# Fitting a nanobody to a Lentisphaeria response regulator

A tyrosine on a strand of the target offers a binder both an aromatic ring to lean on and a backbone to pair with. Helices bearing hydrophobic and acidic side chains flank the site. The target is a response regulator from a Lentisphaeria bacterium, possibly a single domain of it, and the binder is a 124-residue nanobody.

Target sequence: MDVVIVDDALLIQMHLKSFFKNVMKYNVVATGNDGIAAVELYKDFKPDLLTLDLSMPNKNGTDALREILEFDPKARVIICSAITDANKITETLNMGACCYIKKPLIFSDPEYILQIKEDIAEALED

Starting nanobody: QVQLVESGGGLVQAGDSLTLSCAASGRTSILETMGWFRQHPGKEREFVASILVLIDKTYYADSVKGRFTISRDDVKNMVYLQMNSLKPEDTAVYYCAARMIISLIFTERSFSYWGQGTQVTVSS

Structure prediction before any mutation:
């Protein structure tokens, strides 16, 4: 599986890259730091999965999600965000995001890692 | 390190009401979706109801809409299933289930934590 990771925090990019590479055994093909990069990288790489932060400069994650799904209605996008607003979470899921993962990512916890791995894999097989 | 324990099952008559409870213990703060499934004799577990913990949004299988209500008590780490207007077709083992992601896909495979089950028998 090919993965694009989009988040404006370098630390989050590094943690997600390590997780997908070492735990999921997926191929991280690109990383981006804003919503414009999210759309461009999706179009260029057509990855099996794109992870998307919602709070980013230049184009926010919700707008990027909309554009990606307009381009490819079968796009598999996982939202990874610190935003806990009910309307925002519901909006992104109703638009067609595969799932919503709330930050912080607890990658120091082996049980969390195992369960989030299984939950992501099941969400992608739909 | 998450444990789910169901209670409240039993034998009831058609038309009766029953409340199932699910006690969650351990590292419950990681749970983002909780729900109920049921297993009829000789069949796979099927979705009944779910609740998105963070936002209290609820979802129901068509067969139980309007009769069943899922709710939770965050302080007690409890999830409830209020079952009204019970039918013999509701006879099953009911399972509490949970997972760490927020998603609108409610399949048996999409849940990672499971209780032991509680029997509900509805006689005509």
């Amino acid at each position: 599986m090919d993965v694009v990771i989009v988040d404006d925090a370098l630390l989050i990019q590094m943690h997600l890259k390590s997780f997908f590479k070492n735990v999921m055994k997926y191929n991280v093909v690109a990383t981006g730091n804003d919503g414009i990069a999210a759309v461009e990288l999706y179009k260029d790489f057509k990855p099996d999965l794109l992870t998307l932060d919602l709070s980013m400069p230049n184009k926010n994650g919700t707008d990027a999600l909309r554009e990606i799904l307009e381009f490819d209605p079968k796009a598999r996008v996982i939202i990874c965000s610190a935003i806990t607003d009910a309307n925002k979470i519901t909006e992104t899921l109703n638009m067609g995001a595969c799932c919503y993962i709330k930050k912080p990512l607890i990658f120091s916890d082996p049980e969390y890692i195992l369960q989030i791995k299984e939950d992501i894999a099941e969400a992608l097989e739909d | 390190q998450v444990q789910l324990v169901e209670s409240g099952g039993g034998l009831v008559q058609a038309g009766d009401s029953l409340t199932l409870s699910c006690a969650a213990s351990g590292r419950t703060s990681i749970l983002e979706t909780m729900g109920w499934f049921r297993q009829h004799p000789g069949k796979e577990r099927e979705f009944v109801a779910s609740i998105l913990v963070l936002i209290d949004k609820t979802y129901y299988a068509d067969s139980v809409k309007g009769r069943f209500t899922i709710s939770r008590d965050d302080v007690k780490n409890m999830v409830y299933l209020q079952m009204n207007s019970l039918k013999p077709e509701d006879t099953a083992v009911y399972y509490c289930a949970a997972r760490m992601i927020i998603s609108l896909i409610f399949t048996e495979r999409s849940f990672s934590y499971w209780g032991q089950g509680t029997q509900v028998t509805v006689s005509s």

All structures and outcomes here are computed, and none has been checked by experiment. Residues are numbered sequentially along each chain, not by an antibody scheme.

Of the binding loops, CDR3 initially meets target Y100 and the helical surface around D119, CDR2 covers target I89, and CDR1 forms salt bridges with target D109 and K102. Each round alters the current lead, the best design so far, and only improvements carry forward.

## Round 1: R27H and S103L

The prediction for R27H with S103L is a setback. In the lead, CDR1 residue R27 pairs with target D109, and CDR3 residue S103 rests against target C99. The variant cannot be placed reliably on the target, so its contacts offer no explanation.

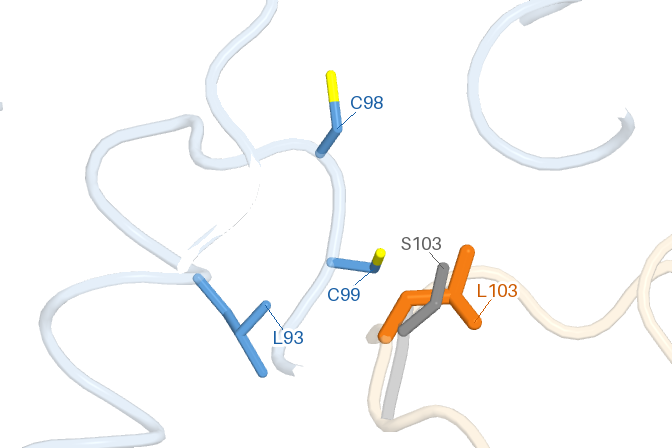
S103L beside target L93, C98 and C99, with the old side chain gray, the new one orange and target residues blue. Each close-up shows one of several predicted models, with close polar atoms joined by dashes; the text counts only contacts that most of the models share.

## Round 2: L54P and I55F

L54P and I55F leave the modelled hold on the target looser. The original CDR2 pair covers target T84, A86 and I89, and no dependable arrangement emerges for the replacements. Proline may distort the loop, or phenylalanine may crowd the patch.

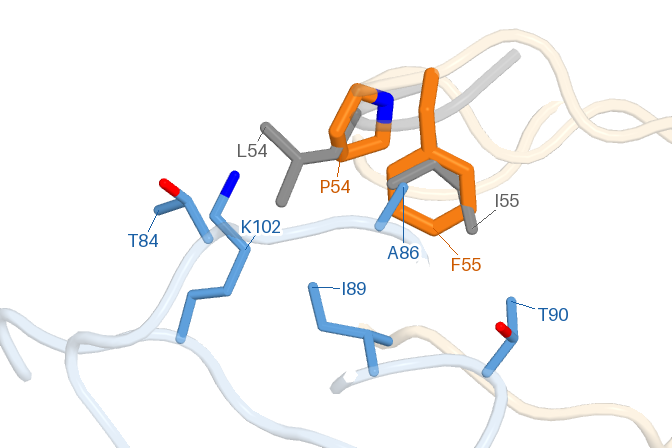
L54P and I55F near target T84, A86 and I89.

## Round 3: R99N and M100Y

With R99N and M100Y in CDR3, the nanobody is predicted to bind far less readily. Binder R99 only grazes target D119, whereas M100 nestles among target Y112, Q115 and I116 and hydrogen-bonds to D119 through its backbone. The variant has no trustworthy placement. A rigid ring may fit poorly where flexible methionine sits, but losing the arginine could matter as much.

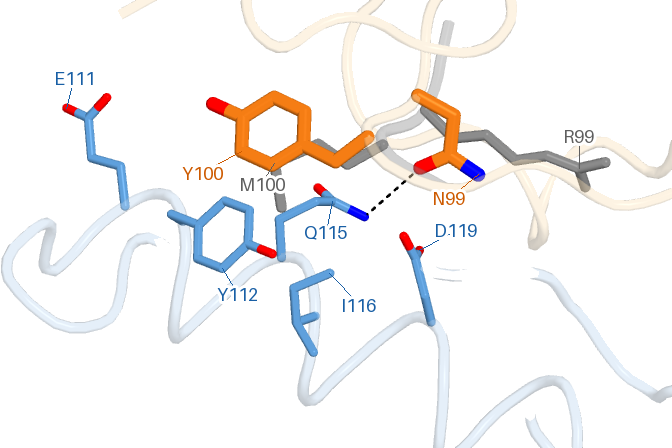
R99N and M100Y near target Y112, Q115, I116 and D119.

## Round 4: I102L and R109K

The I102L and R109K variant performs on par with the current lead in the prediction. In CDR3, leucine preserves both the packing and the backbone hydrogen bond with target Y100. Lysine still touches target E122 but lacks arginine's salt bridge, suggesting that this bridge is dispensable here. Neither change is kept.

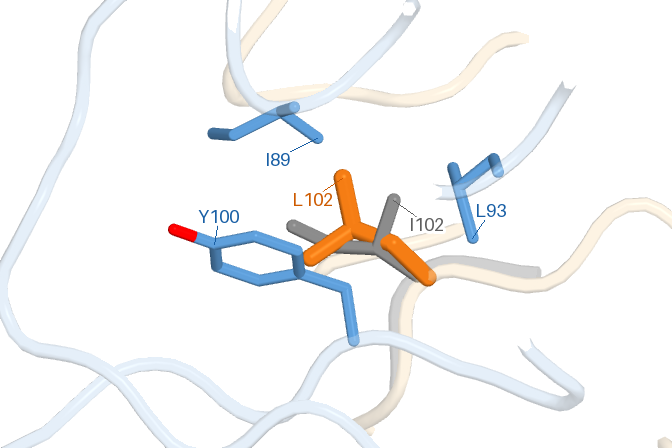
I102L beside target I89, L93 and Y100.

## Round 5: I55L and R109E

I55L with R109E amounts to a predicted setback. Binder I55 ordinarily lies against target A86 and I89, while R109 pairs with target E122. No reliable complex results. Repulsion between the new glutamate and the acidic helix is plausible, although the reshaped CDR2 side chain may contribute.

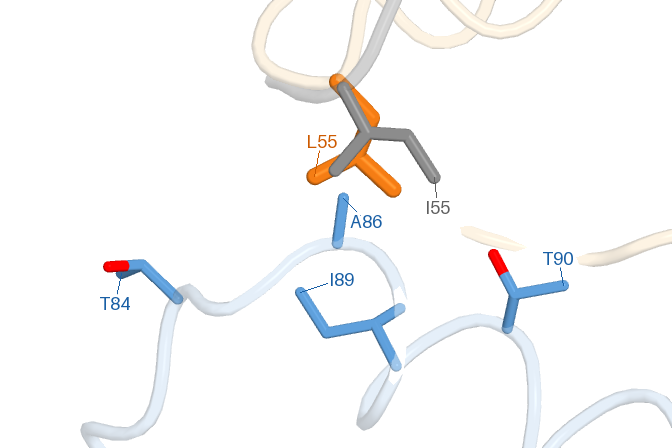
I55L near target A86, I89 and T90.

## Round 6: R99Y

R99Y alone leaves the computed grip much looser. The arginine scarcely reaches target D119, yet the tyrosine variant finds no convincing position. Direct contacts do not explain so large a loss. Arginine may support the shape of CDR3 or supply favorable charge near an acidic surface.

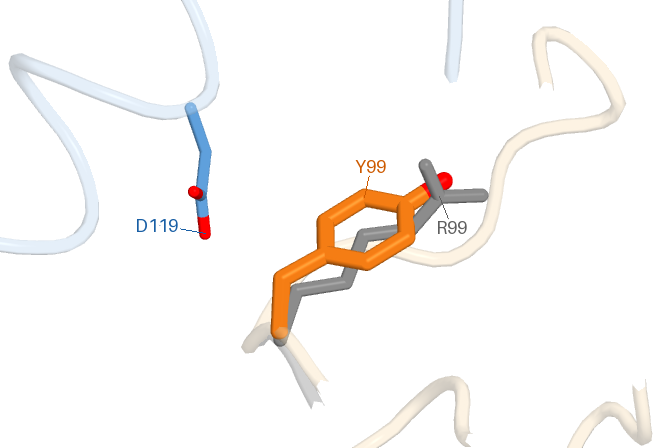
R99Y near target D119.

## Round 7: M100L

With M100L, the nanobody is expected to bind more readily, and this variant becomes the current lead. Leucine retains methionine's contacts with target Y112, Q115 and I116 and its backbone bond to D119. Elsewhere, binder L54 gains contact with target K102. Because the local partners are unchanged, the benefit may come from a less flexible hydrophobic side chain filling the same space.

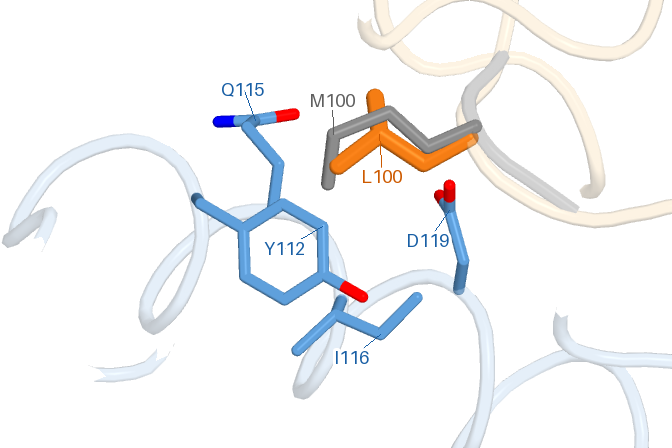
M100L among target Y112, Q115, I116 and D119.

## Round 8: L104R and S112L

The L104R and S112L variant fares worse than the current lead in the model. In CDR3, R104 still meets target L93 and adds a backbone bond to C98. However, L112 gives up serine's hydrogen bonds to target Q115 and D119, the backbone bond of binder L100 moves from D119 to Q115, and binder L54 leaves target T84 and K102. These disruptions may outweigh the new contacts.

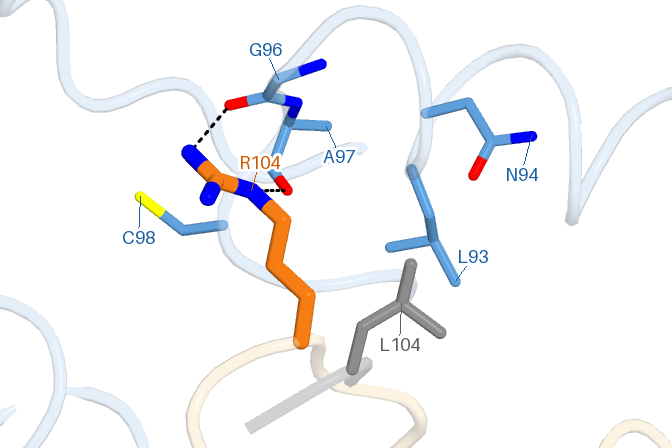
L104R near target L93, N94 and C98.

## Round 9: R27K

R27K is a neutral change in the prediction. Lysine reproduces arginine's salt bridge to target D109, as its similar positive charge would suggest. The current lead keeps arginine.

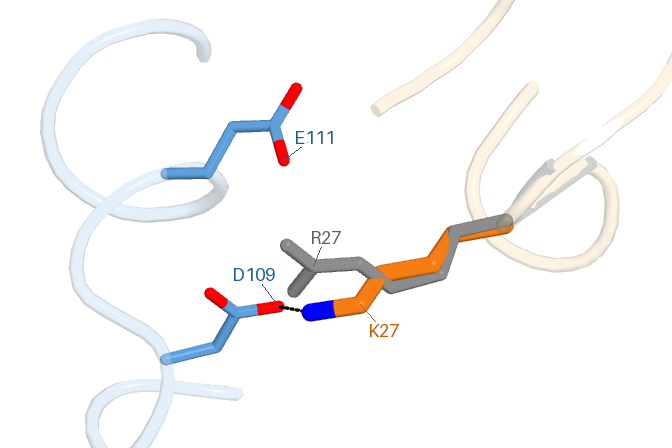
R27K near target D109 and E111.

## Round 10: I102V and Y113T

I102V and Y113T leave the predicted hold about as it was. Valine maintains the packing and backbone pairing with target Y100. Near the end of CDR3, Y113 bonds to target E111 and leans on Q115, whereas threonine hydrogen-bonds to Q115. The smaller pair seems tolerated but is not adopted.

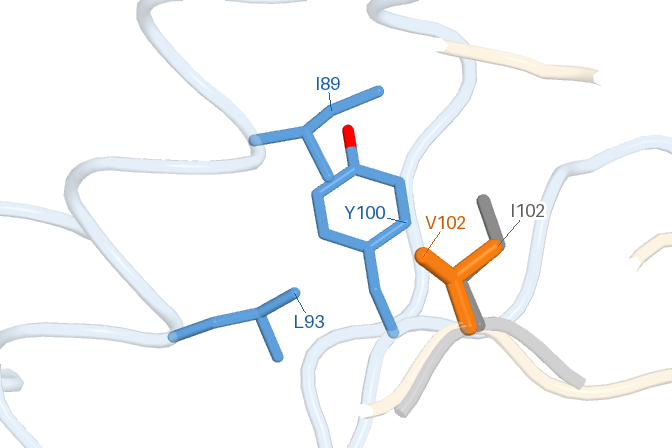
I102V beside target I89, L93 and Y100.

## Round 11: L100W and R109Y

Carrying L100W and R109Y, the nanobody is predicted to bind far less readily. It has no credible docking arrangement. Tryptophan may be too bulky for leucine's place among target Y112, Q115 and I116, and tyrosine cannot form the salt bridges that binder R109 now makes with target E122 and E125.

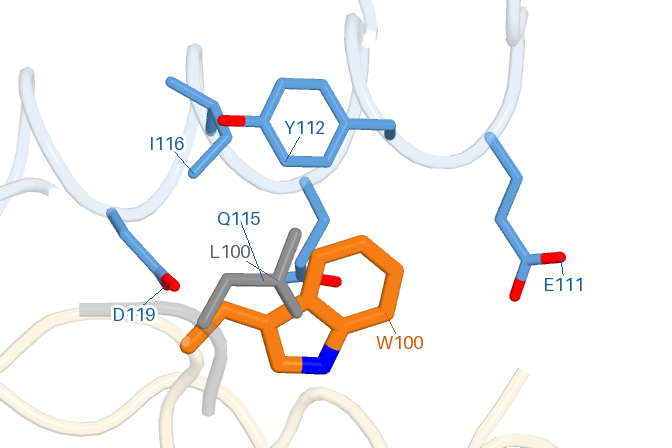
L100W among target Y112, Q115 and I116.

## Round 12: S110K

The S110K variant is computed to perform about as well as the current lead and is not kept. This CDR3 serine only brushes target D119 and E122. Lysine lies along E122 and hydrogen-bonds to the target backbone there and at E125. The cost of ordering a long, solvated side chain may cancel that gain.

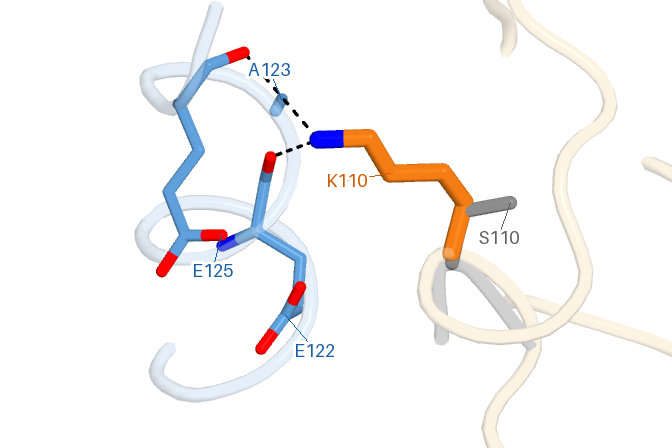
S110K near target E122, A123 and E125.

## Round 13: L54D and I101L

L54D with I101L is a predicted step backward. Binder D54 exchanges leucine's packing against target T84 and K102 for a salt bridge to K102. In CDR3, L101 keeps target C99 and D119 and also reaches the target's own I101. The salt bridge may not repay the cost of stripping water from aspartate, but the two changes cannot be separated.

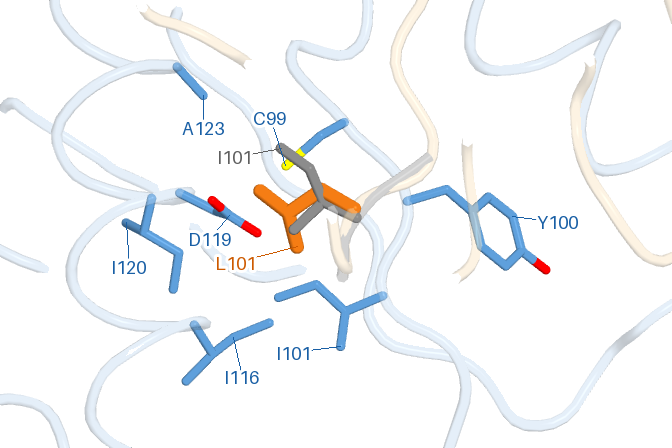
Binder change I101L near target C99, I101 and D119.

## Round 14: E32Q and I102Y

E32Q and I102Y tighten the modelled hold, and both enter the current lead. In CDR1, Q32 stays against target K102 without the former salt bridge. Binder Y102 preserves the packing and backbone bond with target Y100 while extending to I89. In CDR2, K57 gains target T90 and L54 loses T84. The larger ring may cover the hydrophobic surface better, though glutamine could share the credit.

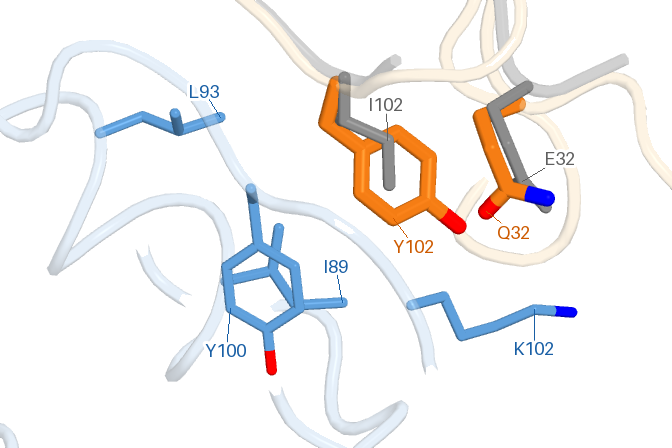
E32Q and I102Y near target I89, Y100 and K102.

## Round 15: R27G and S103R

With R27G and S103R, the nanobody is expected to bind more readily, and both changes carry forward. Glycine surrenders the salt bridge to target D109 and makes no lasting contact. Where serine only skims the surface, R103 lies against target C99 and A123 and pairs with D126. The CDR3 gain plausibly outweighs the CDR1 loss, although glycine might also relax its loop.

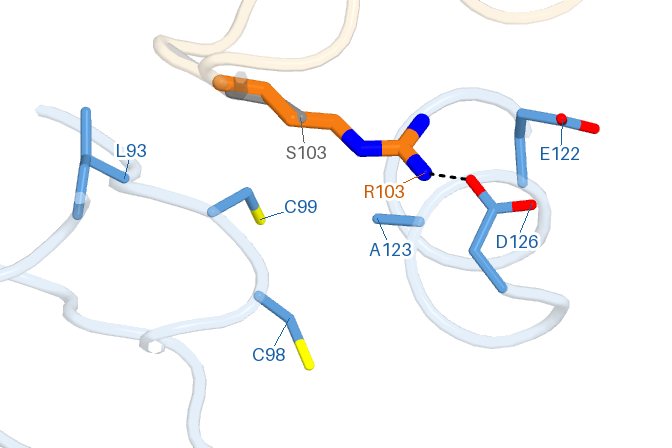
S103R near target C99, A123 and D126.

## Round 16: L100S and L104E

The L100S and L104E variant performs far worse than the current lead in the prediction. Serine keeps the backbone bond to target D119 but loses the packing against Y112, Q115 and I116. Binder E104 loses target N94 and places a charge beside hydrophobic L93. The backbone bond apparently cannot compensate for removing both leucines.

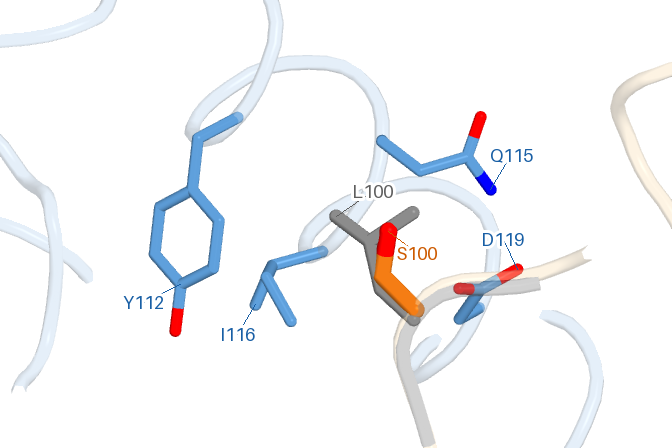
L100S among target Y112, Q115, I116 and D119.

## Round 17: I101L and Y102K

The computed result for I101L with Y102K is a large setback. Binder K102 touches target L93, abandoning tyrosine's contacts with I89 and Y100, including the backbone bond. Binder L101 retains target C99 but moves from D119 toward E122 and A123. The loop appears to slip, perhaps because lysine suits the hydrophobic patch poorly, although I101L is not cleared of blame.

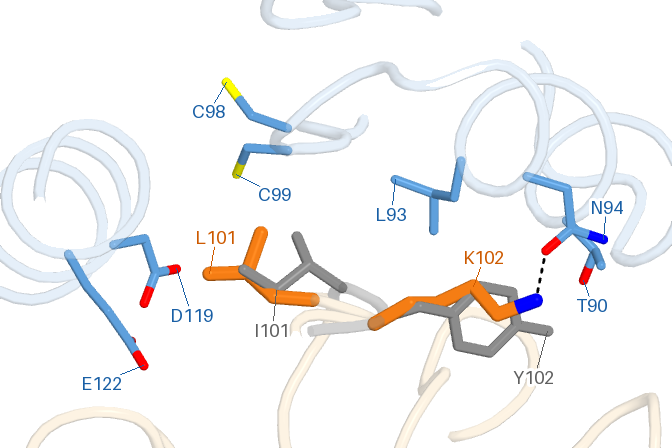
I101L and Y102K near target L93, C99 and E122, with the old binder laid onto the new pose.

## Round 18: L52F and I105V

L52F and I105V leave the predicted hold tighter, and both are kept. In CDR2, L52 has no consistent partner, whereas phenylalanine reaches target L93. In CDR3, valine drops isoleucine's marginal contact with target D126. Added hydrophobic packing is the likelier explanation, though neither change is tested alone.

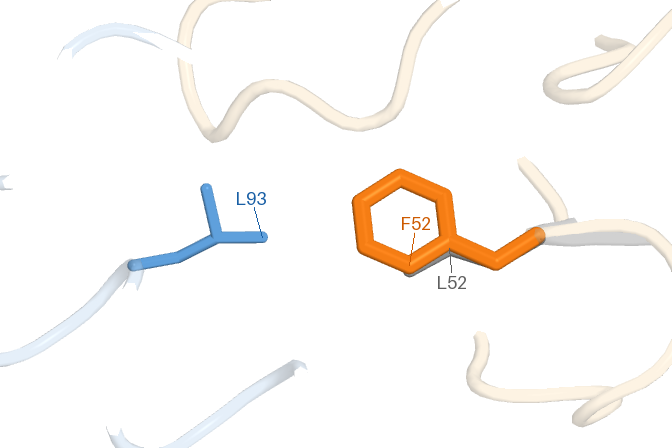
L52F beside target L93.

## What the target asks of a binder

The best design combines R27G, E32Q, L52F, M100L, I102Y, S103R and I105V. Its interface is modelled with confidence and is predicted to be far better than the starting one.

Final nanobody: QVQLVESGGGLVQAGDSLTLSCAASGGTSILQTMGWFRQHPGKEREFVASIFVLIDKTYYADSVKGRFTISRDDVKNMVYLQMNSLKPEDTAVYYCAARLIYRLVFTERSFSYWGQGTQVTVSS

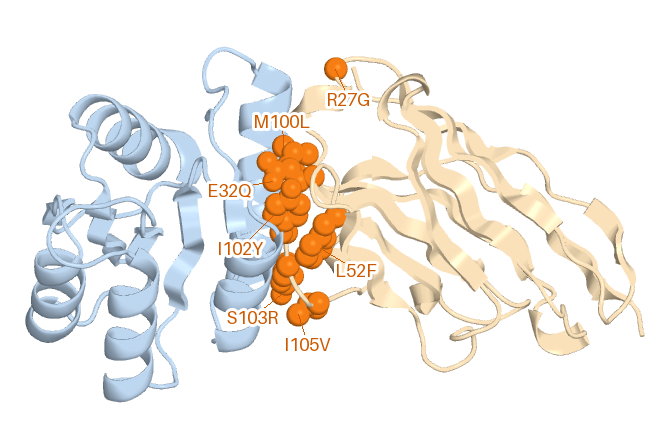
The final complex, with the target pale blue, the binder pale orange and side chains that differ from the start as orange spheres.

The predictions favor an interface carried by CDR3. Binder position 100 suits a medium-sized hydrophobic side chain against target Y112, Q115 and I116, and leucine there is the only gain traced to a single change. Position 102 pairs its backbone with target Y100 and accepts aliphatic residues, while tyrosine also covers I89. Around it, the best design places I101 and R103 against target C99, and L104 against L93.

The models also favor hydrophobic CDR2 residues, with F52 at target L93, L54 along K102 and I55 at A86 and I89. Toward the acidic helix, they favor keeping binder R99, a positive residue at 109 and a small hydrogen-bonding residue at 112. Individual salt bridges appear less important: both original CDR1 bridges are gone, and the one from binder R103 to target D126 does not persist in the final model.

The predictions argue most directly against tyrosine at binder position 99. Less certainly, because the evidence comes from paired changes, they discourage aromatic or very small residues at 100, proline or aspartate at 54, lysine at 102, charge at 104 and glutamate at 109.